# Recognizing a polar site on a DinB-like protein

A surface rich in histidine, arginine and glutamine poses a difficult chemical problem: its polar groups are already well served by water, and a binder must replace that water with partners of suitable charge and geometry. The site studied here, on a DinB-like domain-containing protein from Paenibacillus, was of this kind, with a few aromatic side chains among the polar ones. No binder was made or assayed, and all structures and binding effects are computed predictions.

Target sequence: MSSVSVELASYLNTHEQLVQATRGLSDEQLRWKAEPSSWSVTEVLAHLADHSIVVSFRIRDILADTKVQLPAFQQDAWVSGQHSNQGQAADSLELFRSLLHYNSLLLGRLSPAEWEKSGINFKGETVRITDIVRGFTAHVERHLAQIERVKRGAQASQAAPAASAAQASQQAAL

Starting minibinder, 72 residues: MRDRPHYSRAAQREILRQMREKVRRSGSKYLRPYRRLRAAFRRGDPSAAIDAILQEAAREIGDATLGDLIFL

Predicted starting complex, target first:
Amino acid sequence: MSSVSVELASYLNTHEQLVQATRGLSDEQLRWKAEPSSWSVTEVLAHLADHSIVVSFRIRDILADTKVQLPAFQQDAWVSGQHSNQGQAADSLELFRSLLHYNSLLLGRLSPAEWEKSGINFKGETVRITDIVRGFTAHVERHLAQIERVKRGAQASQAAPAASAAQASQQAAL
Amino acid sequence: MRDRPHYSRAAQREILRQMREKVRRSGSKYLRPYRRLRAAFRRGDPSAAIDAILQEAAREIGDATLGDLIFL
């Protein structure tokens, strides 16, 4: 009972964590990429919204007893194939918030036994709904750390771009 | 059904596919973890050993999506 309440509270708190991590960033900072192959904050947020879509399917298939293998997640392919850096971070945050809310209503209706219901993931492992919710929170935490790193790079590149270029040239000459 | 100690063949193929894509798109820094994963899968190493390779590479490269492959 209280363990389920803690898991659900942590799940719901992930939207506030993302809002705080991205507060005050300009559109340019949100779309900034350290390299062409690295993700921007905008792309991380799109990935997190897409992950919530995939998790929504996983929970529903377990509850419906479909017995299908739970869907895998195509991280880089989804971000690039959707042109995610051309989107709006605010739209990804809104979808993320809406799915959190809608899924929390579903999760709040579950009995303790239903929280223990399971499916087989792409790795062939048995995963319970409680494992999926806990994993969702941990996944957001990993990407919050990534967002902080990218955000600081974007802010630094706009504060002193000439100084940064000079430092990189001096380091390469040494 | 309980934890499977090894990745399914489908999961192994998907992990290696995503790692090959990272090598093609993002360069040689992903080659070492890719080769380590391929060798570990060929040996039949348990999932914990695969996860350790991914977590170490995620920290070393600074790419959180490598850790996400643990939760495909």
């Amino acid at each position: 009972m209280s363990s389920v309440s803690v898991e659900l509270a942590s799940y719901l708190n992930t939207h506030e964590q993302l809002v705080q991590a991205t507060r005050g960033l300009s559109d340019e900072q949100l779309r900034w990429k350290a390299e062409p192959s690295s993700w921007s904050v905008t792309e991380v947020l799109a990935h997190l919204a897409d992950h919530s879509i995939v998790v929504s399917f996983r929970i529903r298939d377990i509850l419906a007893d479909t017995k299908v293998q739970l869907p895998a997640f195509q991280q880089d392919a989804w971000v690039s194939g959707q042109h995610s850096n051309q989107g709006q971070a605010a739209d990804s945050l809104e979808l993320f918030r809406s799915l959190l809310h809608y899924n929390s209503l579903l999760l709040g209706r579950l009995s303790p036994a239903e929280w223990e219901k399971s499916g087989i993931n792409f790795k062939g492992e048995t995963v319970r709904i409680t494992d999926i919710v806990r994993g969702f929170t941990a996944h957001v935490e990993r990407h919050l750390a990534q967002i902080e790193r990218v955000k600081r790079g974007a802010q630094a590149s706009q504060a002193a771009p000439a100084a940064s270029a000079a430092q990189a040239s001096q380091q390469a000459a040494l | 059904m309980r934890d499977r100690p090894h990745y399914s063949r489908a999961a192994q193929r998907e992990i290696l596919r995503q790692m090959r894509e990272k090598v093609r798109r993002s360069g040689s820094k992903y080659l070492r973890p890719y080769r380590r994963l391929r060798a570990a899968f060929r040996r039949g190493d348990p999932s914990a050993a695969i996860d350790a390779i991914l977590q170490e590479a995620a920290r070393e490269i600074g790419d959180a999506t490598l850790g996400d492959l643990i939760f495909l």

The starting design met the target mainly through helices 1 and 4 and the loops at its two ends. Each trial was built on, and compared with, the best design so far, called the current lead.

## Helix 4 and the target's histidines

What G67A did to predicted binding, relative to the starting design, was improve it, and the swap was kept. Like the glycine before it, the binder's Ala67 only grazed the target's Arg142, while the binder's Asp68 lost a hydrogen bond to the target's His47. These contacts did not explain the gain. Alanine favors helices more than glycine does, so it may have steadied helix 4.

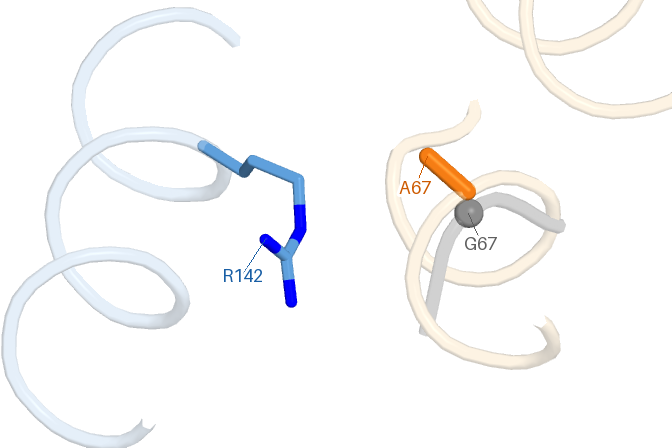
G67A beside the target's Arg142, with the old side chain gray, the new one orange and target residues blue, as in all close-ups. Dashes in these pictures mark polar contacts in a single prediction; a bond that most other predictions lack is treated as absent in the text.

With T65E, affinity was predicted to fall steeply, and no reliable pose emerged. The binder's Thr65, in helix 4, had rested against the target's Trp39 and Gln75, with a backbone hydrogen bond to the latter. A longer, charged glutamate was probably hard to accommodate where the compact threonine had fitted.

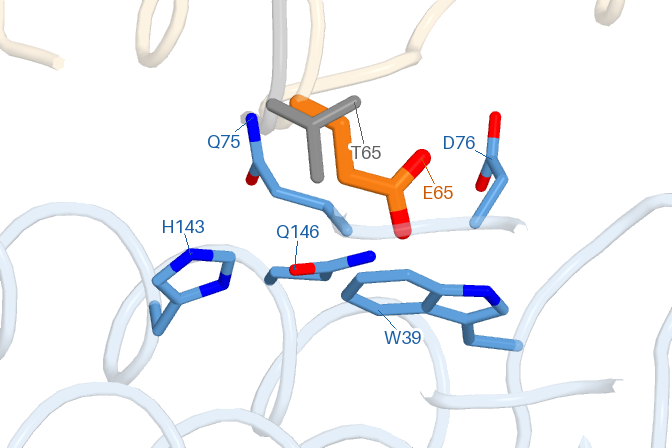
T65E with the target's Trp39, Gln75, Asp76, His143 and Gln146.

The predicted change in binding for L69E was a decrease. The binder's Leu69 had merely brushed the target's Gln75 and Lys123. Glu69 lay against the target's Gln75, His139 and His143, hydrogen-bonded to His143 and formed a salt bridge with Arg142. However, the pose shifted: although the binder's Asp51 gained a salt bridge to the target's Lys123, its Arg4, Ser8 and Ala11 lost contacts with the target's Lys123 and Glu125. The new interactions apparently did not repay that displacement, and leucine stayed.

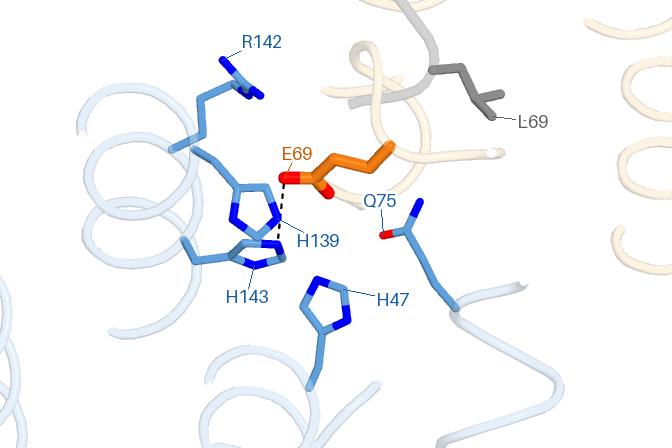
L69E with the target's His47, Gln75, His139, Arg142 and His143.

## Helix 1 and the target's loops

What R17L did to computed binding, relative to the current lead, was reduce it. The binder's Arg17 had hydrogen-bonded to the target's Gln74, whereas leucine, lacking both the reach and the polar tip, found no lasting partner. Packing by the binder's Arg4 and Ala64 also lapsed. The lost hydrogen bond was the simplest explanation, and arginine was retained.

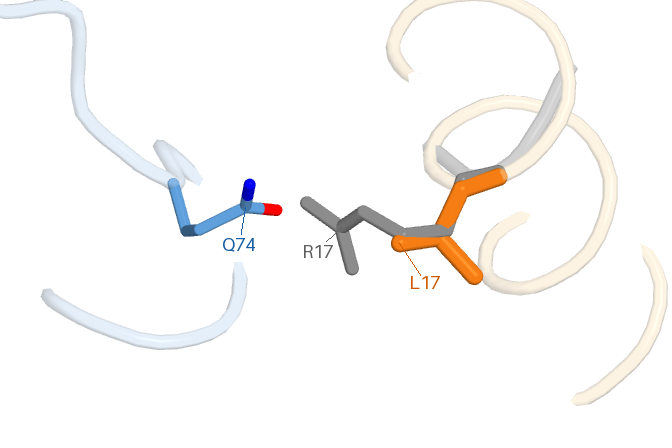
R17L beside the target's Gln74.

With A11G, affinity was expected to increase, and this variant became the current lead. The binder's Ala11 had leaned on the target's Lys123; Gly11 instead formed a backbone-to-backbone hydrogen bond with the target's Phe122. The binder's Ser8 gained a similar bond to Lys123, and its Tyr7 and Glu14 settled against the target's Glu125 and Ala72, respectively, though its Arg4 and Ala64 lost some packing. Removing the methyl group probably let the two main chains approach closely enough to outweigh glycine's usual cost in a helix.

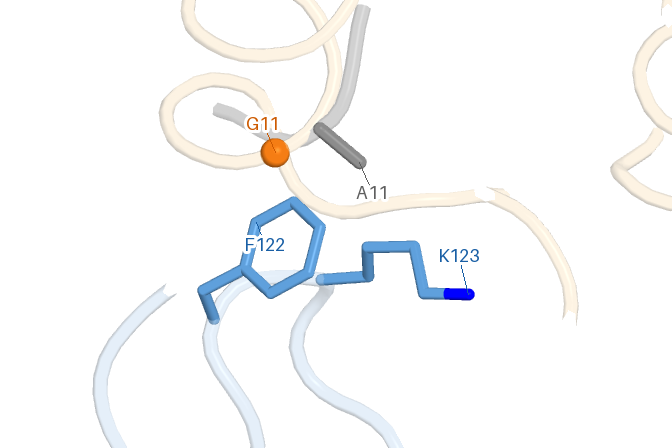
A11G beside the target's Phe122 and Lys123.

## Helix 4 and the terminal loops

The modelled change in binding for A64P was an increase, so proline was carried forward. At the start of helix 4, the binder's Ala64 had touched the target's Arg142 and His143, and Pro64 extended this contact to Gln146. Proline is well tolerated in a helix's first turn, where its ring may have supplied both rigidity and extra packing surface.

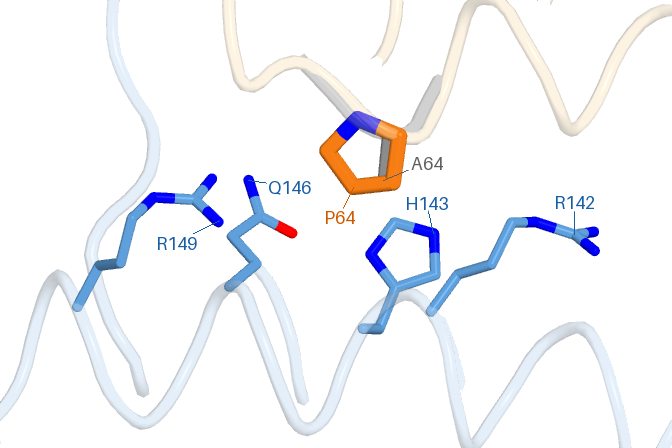
A64P with the target's Arg142, His143, Gln146 and Arg149.

What R4K did to predicted binding was essentially nothing, and the current lead stood. Neither arginine nor lysine at this position in the binder's N-terminal loop held a persistent contact with the target, and the swap preserved the charge.

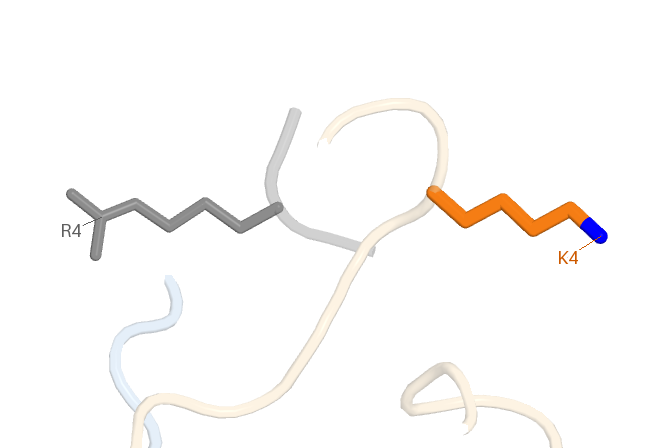
R4K, with the old binder laid onto the new pose and no target residue near enough to be drawn.

With L69V, affinity was predicted to decrease. In the current lead, the backbone of the binder's Leu69 hydrogen-bonded to the target's Lys123. Val69 lacked that bond and only skimmed the target's Gln75 and Phe122. The binder's Gln18 also lost its bond to the backbone of the target's Phe73, and its Asp68 no longer pressed on the target's His139. Leucine was kept; since glutamate had also done worse, its size and shape may have helped to seat helix 4.

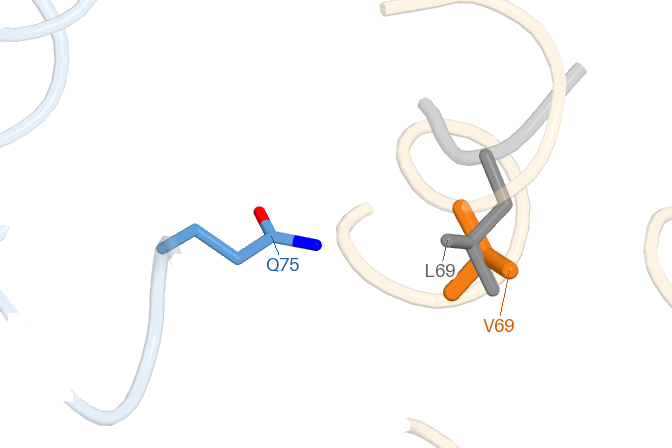
L69V beside the target's Gln75.

The computed change in binding for H6R/Q55L/L72D was an increase, and all three swaps entered the current lead. The binder's positions 6, in the N-terminal loop, and 55, in helix 3, had no stable target contact before or after. Its C-terminal Leu72 had lain against the target's His51, Phe73 and His139, whereas Asp72 hydrogen-bonded to His51 and formed a salt bridge with the target's Arg58. Meanwhile the binder's Pro64 lost contact with the target's Arg142. A carboxylate suited these polar partners, but the swaps came together, so the gain could not be assigned to any one.

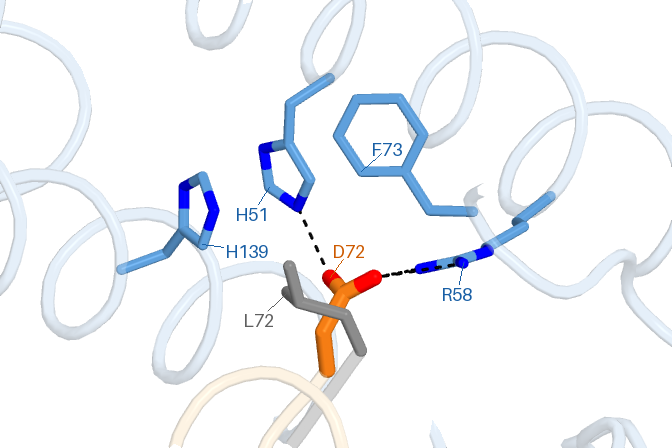
L72D with the target's His51, Arg58, Phe73 and His139.

What P64S did to modelled binding was weaken it, so proline remained. The binder's Pro64 had sat against the target's His143 and Gln146, while serine made only glancing contact with these and with Arg142 and Arg149. The backbone hydrogen bond from the binder's Gly62 to Arg149 disappeared too. This fitted the idea that the ring both filled space and organized the entry to helix 4.

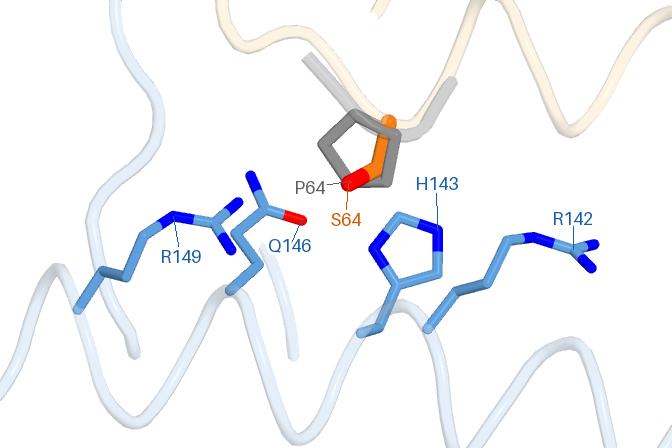
P64S with the target's Arg142, His143, Gln146 and Arg149.

## Across both helices and the C-terminus

With A10I/Q18S/D68T, affinity was expected to drop sharply, and the variant had no dependable pose. In the binder's helix 1, Ala10 had grazed the target's Phe122, and Gln18 had hydrogen-bonded to the backbone of the target's Phe73. In helix 4, Asp68 had touched the target's Gln75, hydrogen-bonded to His139 and His143, and formed a salt bridge with Arg142. Losing this carboxylate was a plausible cause, though the shorter Ser18 or bulkier Ile10 could have contributed. None of the swaps was kept.

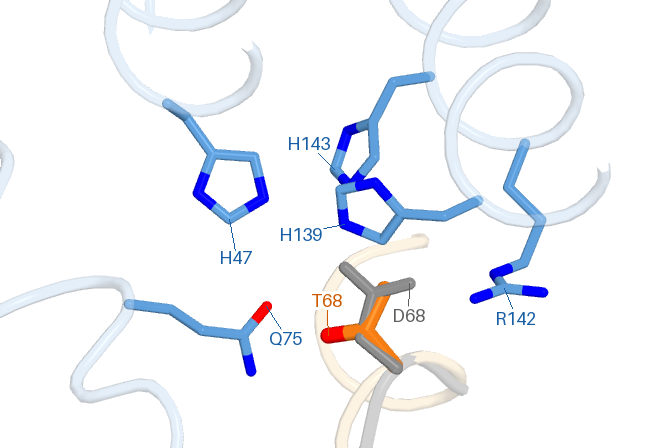
D68T, with the variant laid onto the earlier design's pose, among the target's His47, Gln75, His139, Arg142 and His143.

The predicted change in binding for R17M/P64A/D72W was a decrease, leaving the current lead in place. The binder's Met17 barely reached the target's Gln74, to which arginine had hydrogen-bonded, and its Ala64 touched the target's Arg142 instead of His143 and Gln146. Its Trp72 spread across the target's His47, His51, Phe73, Gln75 and His139 and made a backbone hydrogen bond to Asn121, but gave up aspartate's polar bonds to His51 and Arg58. Elsewhere, the binder's Gln18 and Ser26 gained contacts while its Ile15 and Asp68 lost some. Earlier trials had favored Arg17 and Pro64, so tryptophan's own effect remained uncertain.

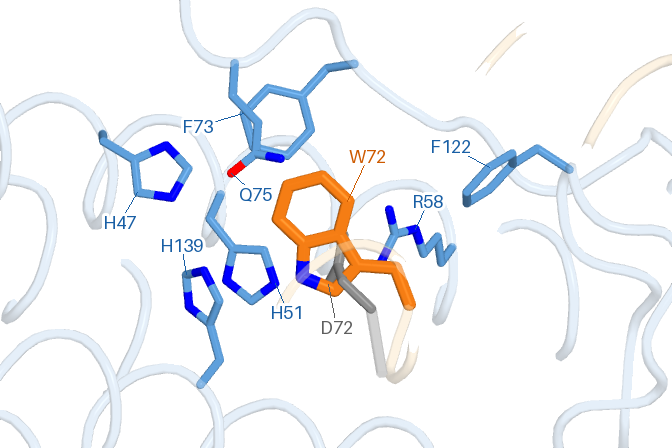
D72W with the target's His47, His51, Arg58, Phe73, Gln75 and His139.

## Along helices 1 and 4

What A10Y did to computed binding was very little, and it was not adopted. The binder's Tyr10 lay against the target's Gln69 and Phe122, where alanine had only brushed Phe122. There was evidently room for a ring, but the added contact brought no clear benefit.

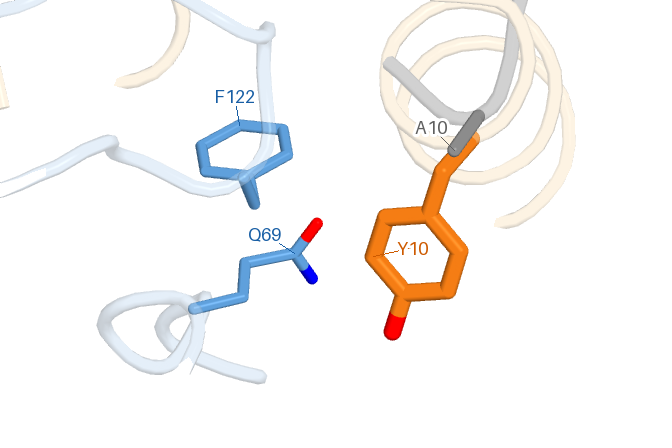
A10Y beside the target's Gln69 and Phe122.

With R25M, affinity was predicted to stay put, and arginine remained. The binder's Arg25, in helix 1, had rested on the target's Asp76 and hydrogen-bonded to Ser80; methionine only skimmed the target's Ser37 and Ser80. The lost bond may have been worth little because water could replace it.

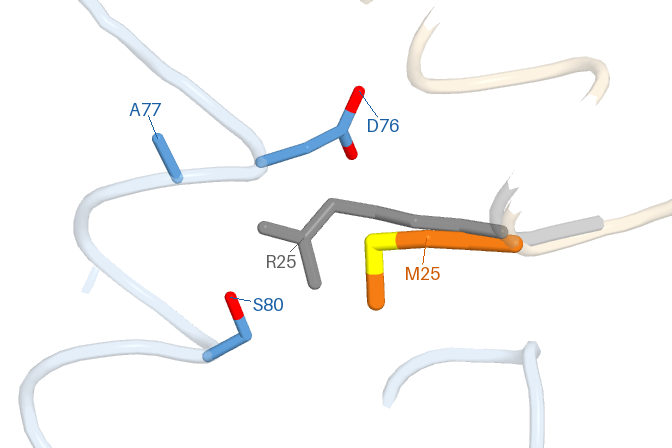
R25M with the target's Asp76, Ala77 and Ser80.

The modelled change in binding for F71R was negligible, so the current lead was unchanged. The binder's Phe71, in helix 4, had packed against the target's Arg142, while Arg71 barely met that residue or the target's Gly135. The binder's Ile70 also lost its backbone hydrogen bond to the target's Lys123. Neither contact appeared indispensable.

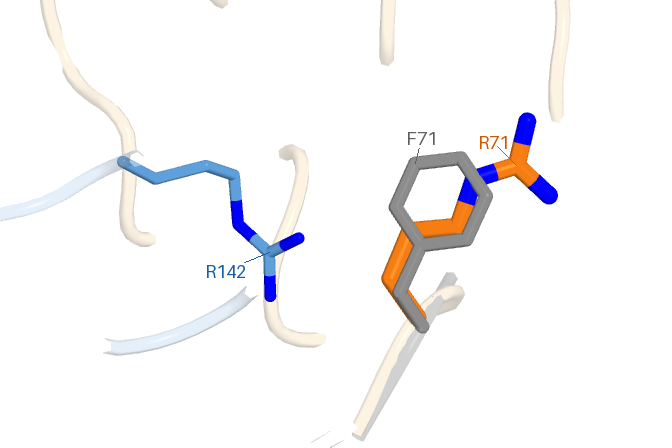
F71R beside the target's Arg142.

What E14D did to predicted binding was next to nothing, and glutamate stayed. The binder's Asp14 preserved the hydrogen bond to the target's Gln74 and the packing on Phe122, but no longer reached Ala72. The binder's Gln18 gained contacts with the target's Gln74 and Gln75, while its Ile15 and Arg25 lost contacts with Lys123 and Ser80. Either acid seemed able to serve here.

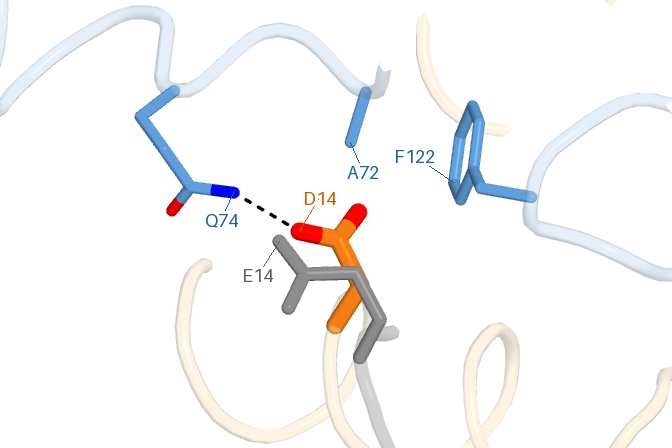
E14D with the target's Ala72, Gln74 and Phe122.

With A67Q, affinity was expected to hold steady, and the swap was not taken up. The binder's Gln67 lay against the target's Arg142, which alanine had only grazed. Both residues suit helices, consistent with this position mattering more for helix stability than for contact.

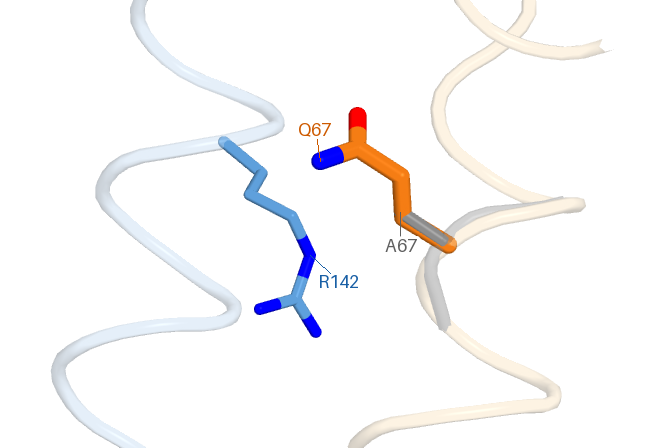
A67Q beside the target's Arg142.

The computed change in binding for E14R/R17K/T65S was a large decrease, with no trustworthy pose, and the variant was discarded. The binder's Glu14 and Arg17 had both hydrogen-bonded to the target's Gln74, and its Thr65 had fitted against the target's Trp39 and Gln75. The swaps reversed a charge, shortened a hydrogen-bond donor and removed a methyl group. Any of these could have mattered, and the trial did not separate them.

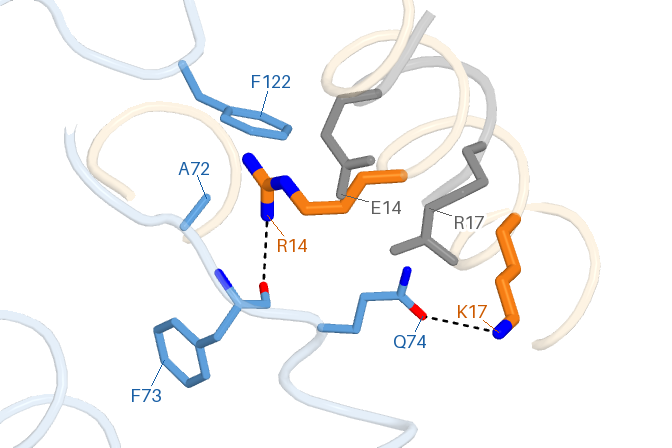
E14R/R17K with the target's Ala72, Phe73, Gln74 and Phe122.

## The assembled interface

The best design overall carried H6R/A11G/Q55L/A64P/G67A/L72D. Its predicted binding was far better than that of the starting design, and its interface was modelled with confidence.

Final sequence: MRDRPRYSRAGQREILRQMREKVRRSGSKYLRPYRRLRAAFRRGDPSAAIDAILLEAAREIGDPTLADLIFD

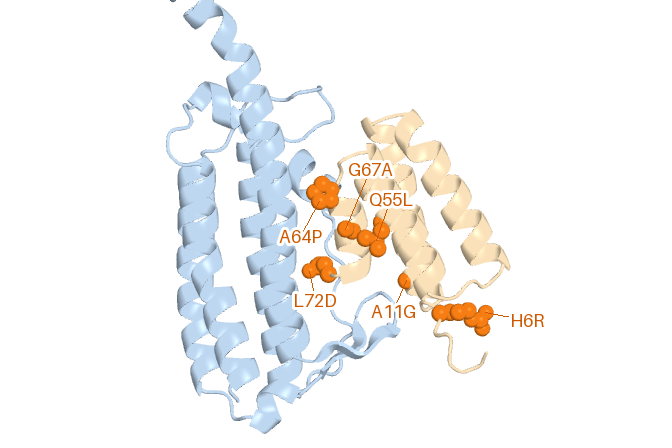
The whole final complex, with the target pale blue, the binder pale orange and side chains that differ from the start as orange spheres.

## What the target asks of a binder

In the binder's helix 4, the predictions favored proline at 64 against the target's His143 and Gln146, threonine at 65 against Trp39 and Gln75, a helix-forming residue at 67, and leucine at 69. The best design also placed Asp68 among the target's His139, Arg142 and His143, and Asp72 beside its His51 and Arg58. Both acids were chemically well matched, although neither was tested alone.

In the binder's helix 1, the predictions favored glycine at 11, which allowed backbone pairing with the target's Phe122, and arginine at 17 facing Gln74, with either acid acceptable at 14. The binder's positions 4, 10, 25 and 71 tolerated the single swaps tried.

The predictions argued against glutamate at binder position 65, glutamate or valine at 69, serine at 64 and leucine at 17. More broadly, they favored close backbone approach and well-placed polar groups, while extra side-chain contact alone was no assurance of improvement.